The target is a response regulator receiver protein from Pseudomonadota.

Target sequence: MATEQWVAIVDDDEAFRKSLERVFRSAGFHVESFGGAESFLAGYIPKDEACIILDLRMPFVGGLELHERMKARGIDLPVIIYTGNADVPVTVRAMQAGTFAVLEKPLSNELLIEQVRLAIASTRGRRARRGQIAVARARLALLTERERETALHLVDGLSAREVADRLGISPRTVEAHRMNLFRKLEIKSGAELSRLFVLAELGDV

Starting minibinder sequence: MSEIERELERILREYEDFRRVFEFRMGIEAKSFFVFGSPDARRYALLQMRNHFKWAEFYSRKLIERLERLIEKL

Predicted structure:
């Protein structure tokens, strides 16, 4: 049984939007379309297997700004920017924002559909990554402020004595913090501790 | 400063910005691949790395075109 696949289209050009709706519906996708960023943010209903196609140049809120607002609101969709005016600065900004692709108009319907299928196929991996980051962050949130300070220095490779000097406490107290944080995190090594911090940091990008 | 010189300076600044962001994003995906145990998360990291190189292809093509235009003006 095939999972329903969805495409959200955000573009202020009504004729172009209707053209894309027809293309994707004929290719077997469900489609929602929106005339601008505000109507998308107000009206979008989450789907399990979906991506969004954004026009770069829209009145009031452009496509890259919409992408940033989606991130802030926890809307987790692969983003394709489809624009008539892609250039190097736009590509850099899209890359910084984590955009799936920047595509120049006009593109053949076949190539556009291919990019949408790739974006939707990335959804499970994207969600698995986010889930593991969230778990790592939740585990690190169990630490007291002292335990977190100790952990950060241990990850940097400092000895217990070096950590003690840095924090103005005894090496015995550092070892107590180490034992407690290892117990709370259910880990047995500094390598596992380092892995948790790397995982937790990936969510900030 | 001549028009050619101004355009070359813009190209060089854009190259530096791209290089910095590209290296950062590739580093994130490489760390992600080795840290995540899930096959789906690893597949995502590889896909993102592929996409970053597709962006580099686009970027390179655009800059080559601009340099060719500068060469023609000499």
């Amino acid at each position: 049984m095939a999972t329903e696949q969805w495409v959200a289209i955000v573009d202020d050009d009504e004729a172009f939007r209707k053209s894309l709706e027809r293309v994707f519906r004929s290719a077997g996708f469900h489609v929602e379309s929106f005339g601008g960023a505000e109507s998308f943010l107000a009206g979008y209903i989450p789907k399990d297997e979906a991506c969004i196609i954004l026009d770069l140049r829209m009145p009031f809120v452009g496509g890259l700004e919409l992408h940033e607002r989606m991130k802030a609101r926890g809307i987790d969709l692969p983003v394709i920017i489809y624009t008539g005016n892609a250039d190097v600065p736009v590509t850099v900004r899209a890359m910084q924002a984590g955009t799936f692709a920047v595509l120049e108009k006009p593109l053949s319907n076949e190539l556009l559909i291919e990019q949408v299928r790739l974006a939707i196929a990335s959804t499970r991996g994207r969600r698995a990554r986010r889930g593991q980051i969230a778990v790592a962050r939740a585990r690190l949130a169990l630490l007291t402020e002292r335990e977190r300070e100790t952990a950060l220095h241990l990850v940097d490779g400092l000895s217990a004595r070096e950590v003690a000097d840095r924090l103005g406490i005894s090496p015995r107290t550092v070892e107590a913090h180490r034992m407690n944080l290892f117990r709370k995190l259910e880990i047995k090594s500094g390598a596992e501790l380092s892995r948790l911090f790397v995982l937790a940091e990936l969510g900030d990008v | 400063m001549s028009e050619i010189e101004r355009e070359l300076e813009r190209i060089l600044r854009e190259y530096e910005d791209f290089r910095r962001v590209f290296e950062f994003r590739m580093g994130i995906e490489a760390k992600s691949f080795f840290v995540f145990g899930s096959p789906d998360a690893r597949r995502y990291a590889l896909l993102q790395m592929r996409n970053h190189f597709k962006w580099a292809e686009f970027y390179s093509r655009k800059l080559i075109e601009r340099l060719e235009r500068l060469i023609e003006k000499l």

The structures and binding effects described here, however believable, are computed rather than measured.

In round 1, what do G37D and W55F do to the starting binder?

Result: The pair is predicted to improve binding and becomes the running best. In the binder's loop, G37 hardly reaches the target, whereas D37 hydrogen-bonds to target Q132 and forms a salt bridge with target R195. On helix 2, F55 keeps tryptophan's contacts with target T91, A94, M95, T99 and A101, and adds F100 and V102. The smaller ring may fit this largely nonpolar patch better, though either change could be responsible.

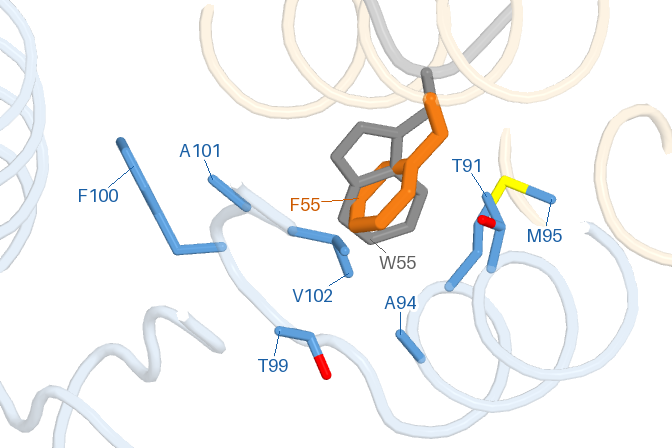
W55F among target T91, A94, M95 and T99 to V102, with the old side chain gray, the new one orange and target residues blue. Throughout, dashed lines are the polar contacts of just the one model drawn; the discussion ignores those that don't recur across predictions.

Round 2 puts two serines on helix 2: how do N51S and K62S fare?

Result: Affinity is expected to fall sharply. Binder N51 rests against target F100, while S51 hydrogen-bonds to that residue's backbone. K62S gives up a salt bridge with target E104, and binder L47 and F55 lose touch with F100. One hydrogen bond probably cannot repay the lost charge pairing and packing.

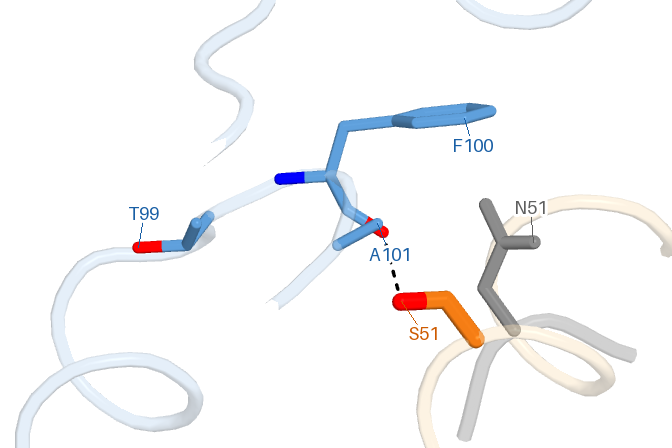
N51S beside target T99, F100 and A101.

What about F36Y and D40L in round 3?

Result: These changes are predicted to impair binding. In the loop, Y36 adds a hydrogen bond to target R129 and keeps phenylalanine's contacts except I133. On helix 2, D40 has a salt bridge with target R124, which L40 only grazes. Leucine may be a poor match for that charged neighbor.

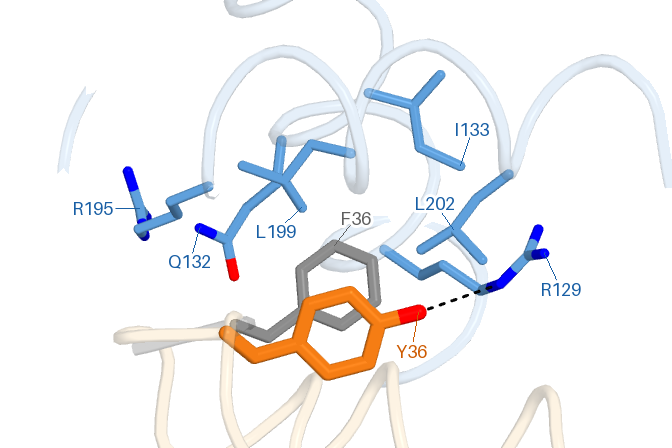
F36Y with target R129, Q132, I133, L199 and L202.

How does the binder respond to F36S and H52L in round 4?

Result: The combination is expected to enhance affinity, and both changes join the running best. S36 trades the ring's broad packing for a hydrogen bond to target Q132. On helix 2, L52 settles against target M95, which histidine scarcely reaches. Binder R25 also gains a hydrogen bond to the M95 backbone, and binder S32 meets target L202. Leucine is a natural partner for methionine's greasy side chain, but the credit cannot be divided.

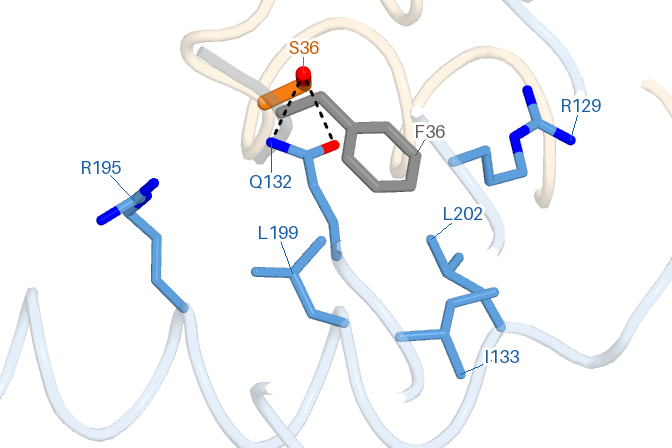
F36S with target R129, Q132, I133, L199 and L202.

Where do R50A and F58Y, both on helix 2, take round 5?

Result: They are expected to reduce affinity. Binder R50 only brushes target Q115 and L118, and alanine makes no lasting contact. Y58 keeps the packing against target A86, T91 and E104 while adding hydrogen bonds to E104 and the A86 backbone. These contacts do not explain the decline, a reminder that extra hydrogen bonds guarantee nothing.

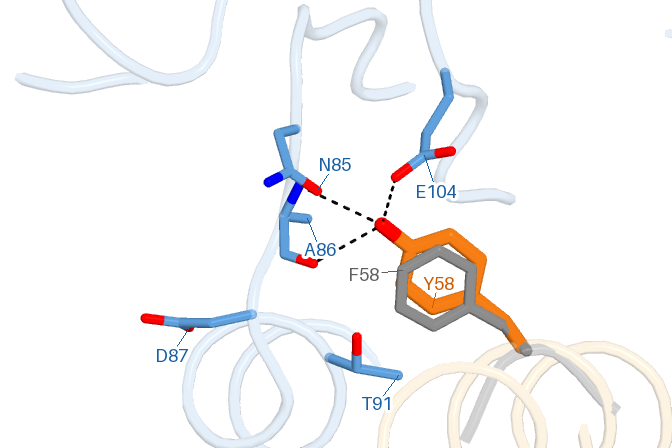
F58Y near target A86, T91 and E104.

What happens when round 6 adds positive charge with A45K and L52R?

Result: Binding is predicted to suffer badly. On helix 2, K45 forms a salt bridge with target D204 but presses against the like-charged target R129, which alanine hardly touches. R52 still lies against target M95, placing a charge beside a nonpolar residue. The binder also loses its E29 salt bridge to R129 and the R25 and S32 contacts gained in round 4. Charge repulsion plausibly contributes.

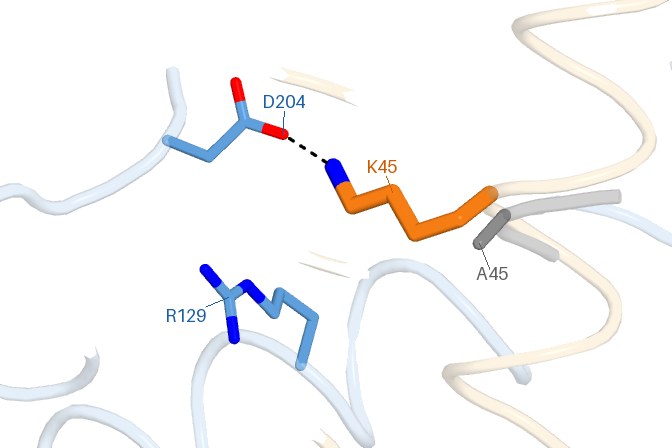
A45K with target R129 and D204.

Round 7 makes a single change on helix 1: what does F22L do?

Result: It is predicted to impair binding. Both side chains contact target M95, so no lost partner accounts for the difference. The aromatic ring may cover methionine more fully, or interact better with its sulfur.

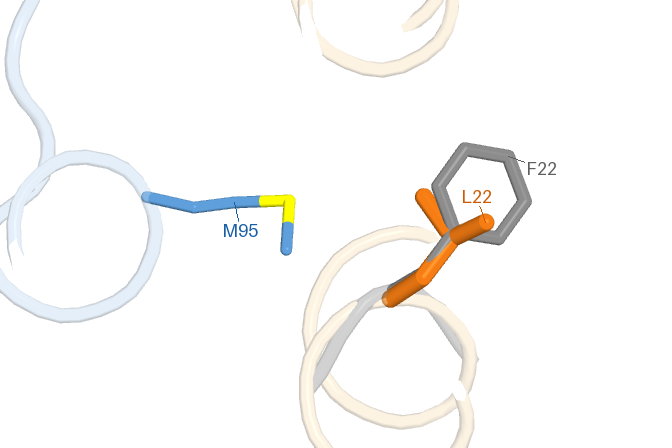
F22L next to target M95.

And if round 8 combines F22L with Y59M?

Result: Predicted affinity is essentially unchanged, so the round 4 design remains the running best. L22 again meets target M95, and M59 on helix 2 sits against target V88 as tyrosine does. Since F22L alone is unfavorable, Y59M appears to compensate, perhaps because a flexible nonpolar chain suits V88.

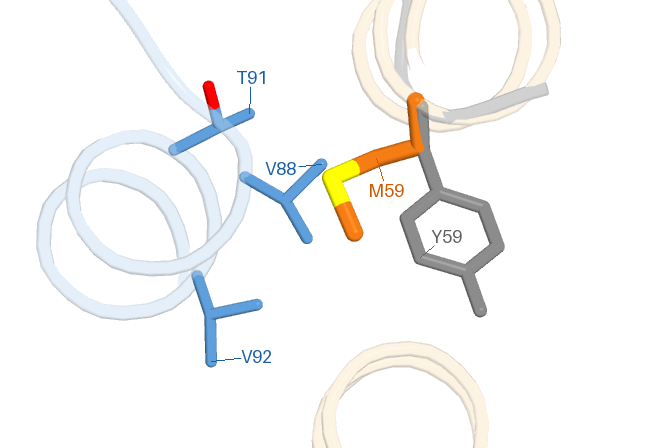
Y59M near target V88, T91 and V92.

What comes of F22I and Y44N in round 9?

Result: The pair is expected to reduce affinity greatly. Unlike phenylalanine, I22 has no stable contact with target M95. On helix 2, Y44 lies along target S122, G125, R126 and R129 and hydrogen-bonds to R126, whereas N44 reaches only G125. Binder S32 also loses a hydrogen bond to R129. Removing both rings probably leaves two patches underfilled.

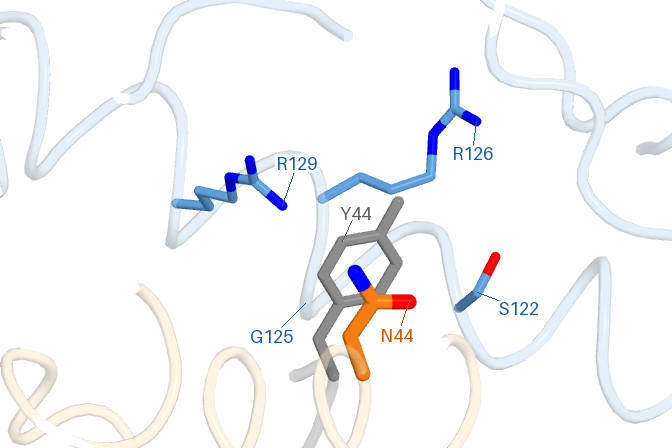
Y44N against target S122, G125, R126 and R129.

How do Q48W and F58I, on helix 2, play out in round 10?

Result: Together they are predicted to improve binding, and both are carried forward. Q48 only skims target F100, while W48 spreads over G98, T99 and F100. I58 exchanges the ring's contacts with target A86, T91 and E104 for one with V102. Binder L47 also reaches target L118, and binder K62 hydrogen-bonds to the A86 backbone. Better nonpolar packing at either site could explain the gain.

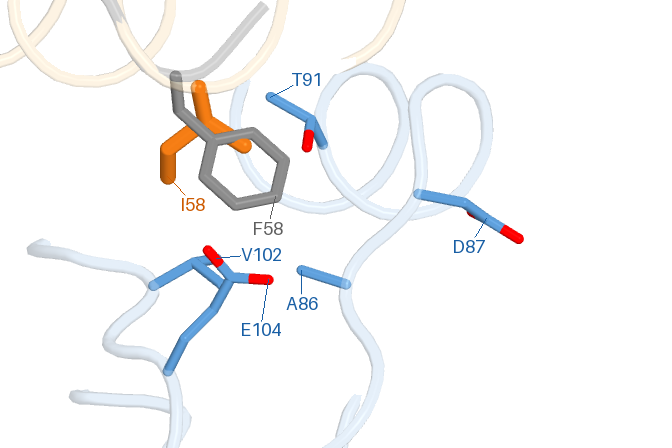
F58I among target A86, T91, V102 and E104.

In round 11, what is the effect of D17W and N51L?

Result: They are predicted to impair binding severely. In the running best, D17 on helix 1 barely reaches target V92, and N51 leans on target F100. The variant cannot be placed reliably on the target, so there are no new contacts to interpret.

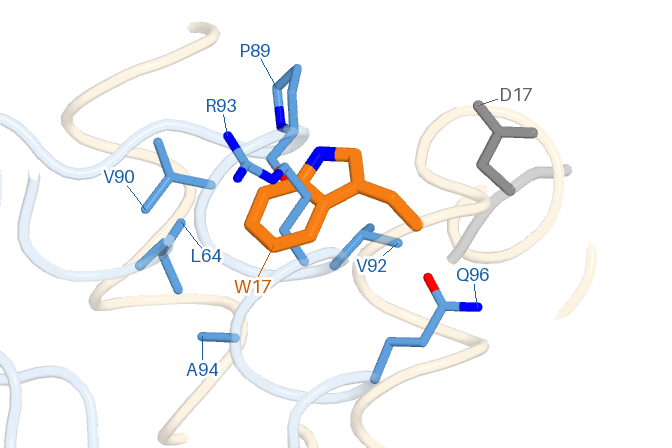
D17W, with the variant overlaid on the earlier design's pose, near target P89, V92, R93 and Q96.

Does S32T, on helix 1, make a difference in round 12?

Result: Expected affinity stays about level, and the running best keeps serine. Both residues hydrogen-bond to target R129, while the packing shifts from target L202 to R129. The shared hydroxyl may be what matters here.

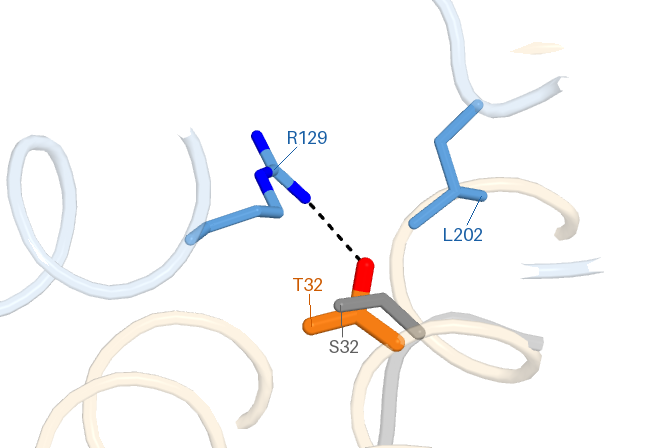
S32T with target R129 and L202.

What follows from V35W and F55T in round 13?

Result: These changes are expected to reduce affinity. At the end of helix 1, W35 keeps valine's contacts with target R195 and V198, swaps L199 for S194, and adds a backbone hydrogen bond to R195. T55 retains target T91 and M95 but loses A94, T99, A101 and V102. A small polar residue probably fills this patch poorly, though W35 may share the blame.

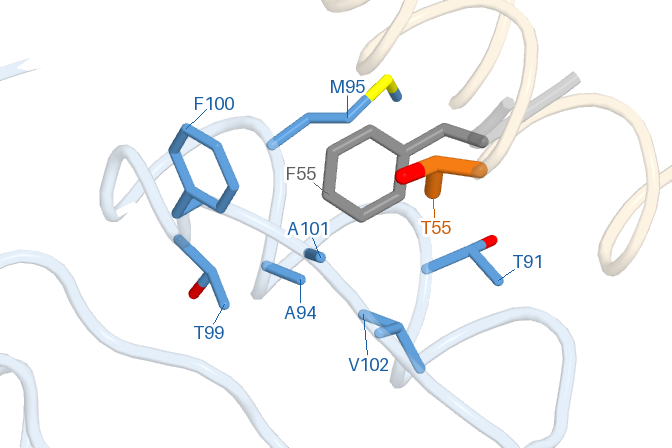
F55T among target T91, A94, M95 and T99 to V102.

What if round 14 pairs S38N with W48Q?

Result: Binding is predicted to be much the same, and neither change is kept. Binder loop residue 38 stays at the fringe of target A128 and Q132. Q48 gives up tryptophan's packing on target G98 to F100 at little apparent cost. This hints that F58I matters more in round 10, although no variant isolates it.

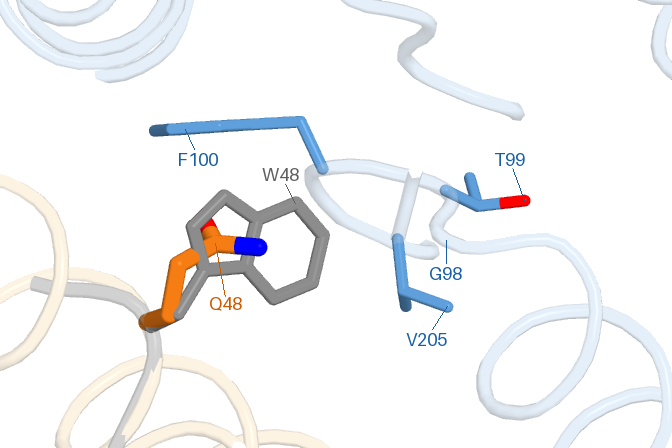
W48Q near target G98, T99, F100 and V205.

How does round 15, with D37H and A45L, compare?

Result: A large drop in affinity is expected. H37 rests on target R195 but lacks aspartate's hydrogen bond to Q132. L45 presses on target R129, and binder L47 loses target S122. This arginine-rich region may prefer an acid at binder position 37 and little bulk at 45, consistent with rounds 1 and 6.

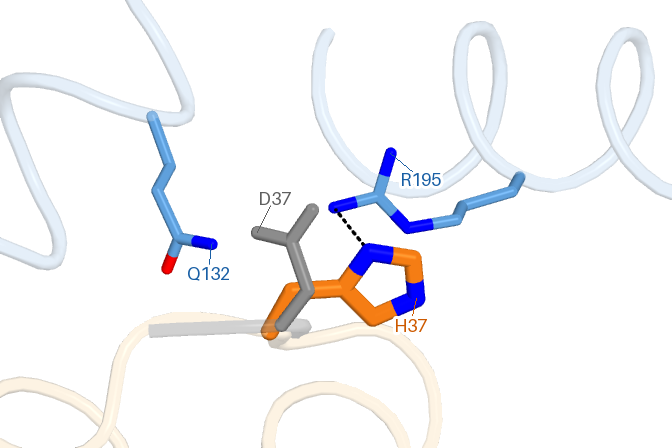
D37H beside target Q132 and R195.

What do D37M and N51D bring in round 16?

Result: They are predicted to impair binding strongly. M37 still reaches target Q132 through a backbone hydrogen bond, but the negative charge is gone. D51 loses most of asparagine's contact with target F100, and binder L47 parts from target L118 and S122. Removing an acid near arginines and adding one beside a nonpolar ring could both be costly.

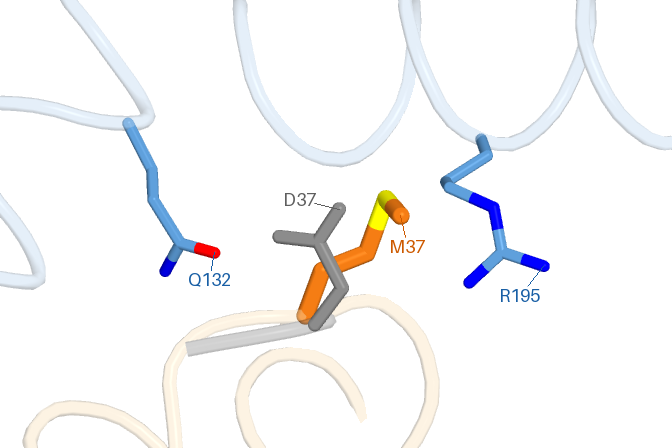
D37M beside target Q132 and R195.

In round 17, what does Y59V do on its own?

Result: It is expected to enhance affinity and enters the running best. V59 keeps tyrosine's contact with target V88 and adds T91. A compact nonpolar side chain seems to fit this target helix better, in keeping with methionine's apparent benefit in round 8.

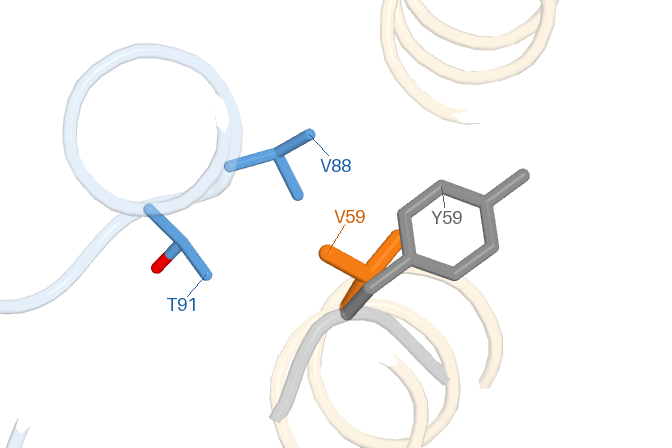
Y59V against target V88 and T91.

The best design overall carries F36S, G37D, Q48W, H52L, W55F, F58I and Y59V, and is predicted to bind far better than the start.

Its sequence: MSEIERELERILREYEDFRRVFEFRMGIEAKSFFVSDSPDARRYALLWMRNLFKFAEIVSRKLIERLERLIEKL

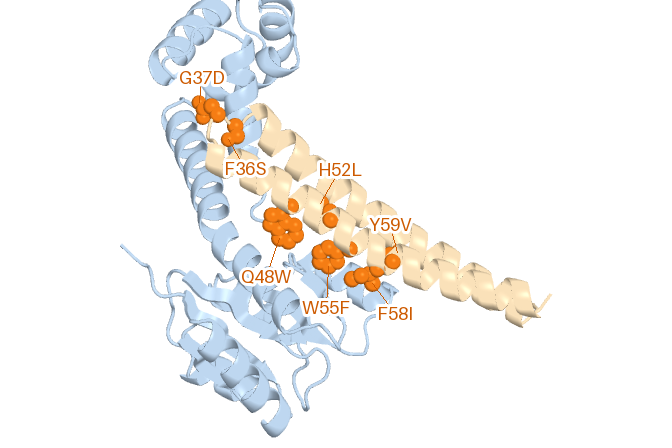
The whole final complex, with the target pale blue, the binder pale orange and side chains that differ from the start as orange spheres.

For this target, the predictions favor a nonpolar core over its V88, T91, V92, M95 and F100 to V102. Binder F18, V21 and F22 cover one side from helix 1, with phenylalanine preferred at 22. Helix 2 does best with leucine at 52, phenylalanine at 55 and compact branched residues at 58 and 59, while W48 appears optional.

Around that core, they favor binder Y44 along the target helix bearing R126, N51 against target F100, and a small hydroxyl-bearing residue at 32. Polar S36 and D37 face target Q132, while binder E29 and K62 pair with target R129 and E104, respectively.

The predictions argue against bulk at binder position 45, positive charge at 45 or 52, small residues at 44 or 55, and replacing D37, D40, N51 or K62. Most of these lessons come from paired changes, so they are less certain than those at 22, 32 and 59.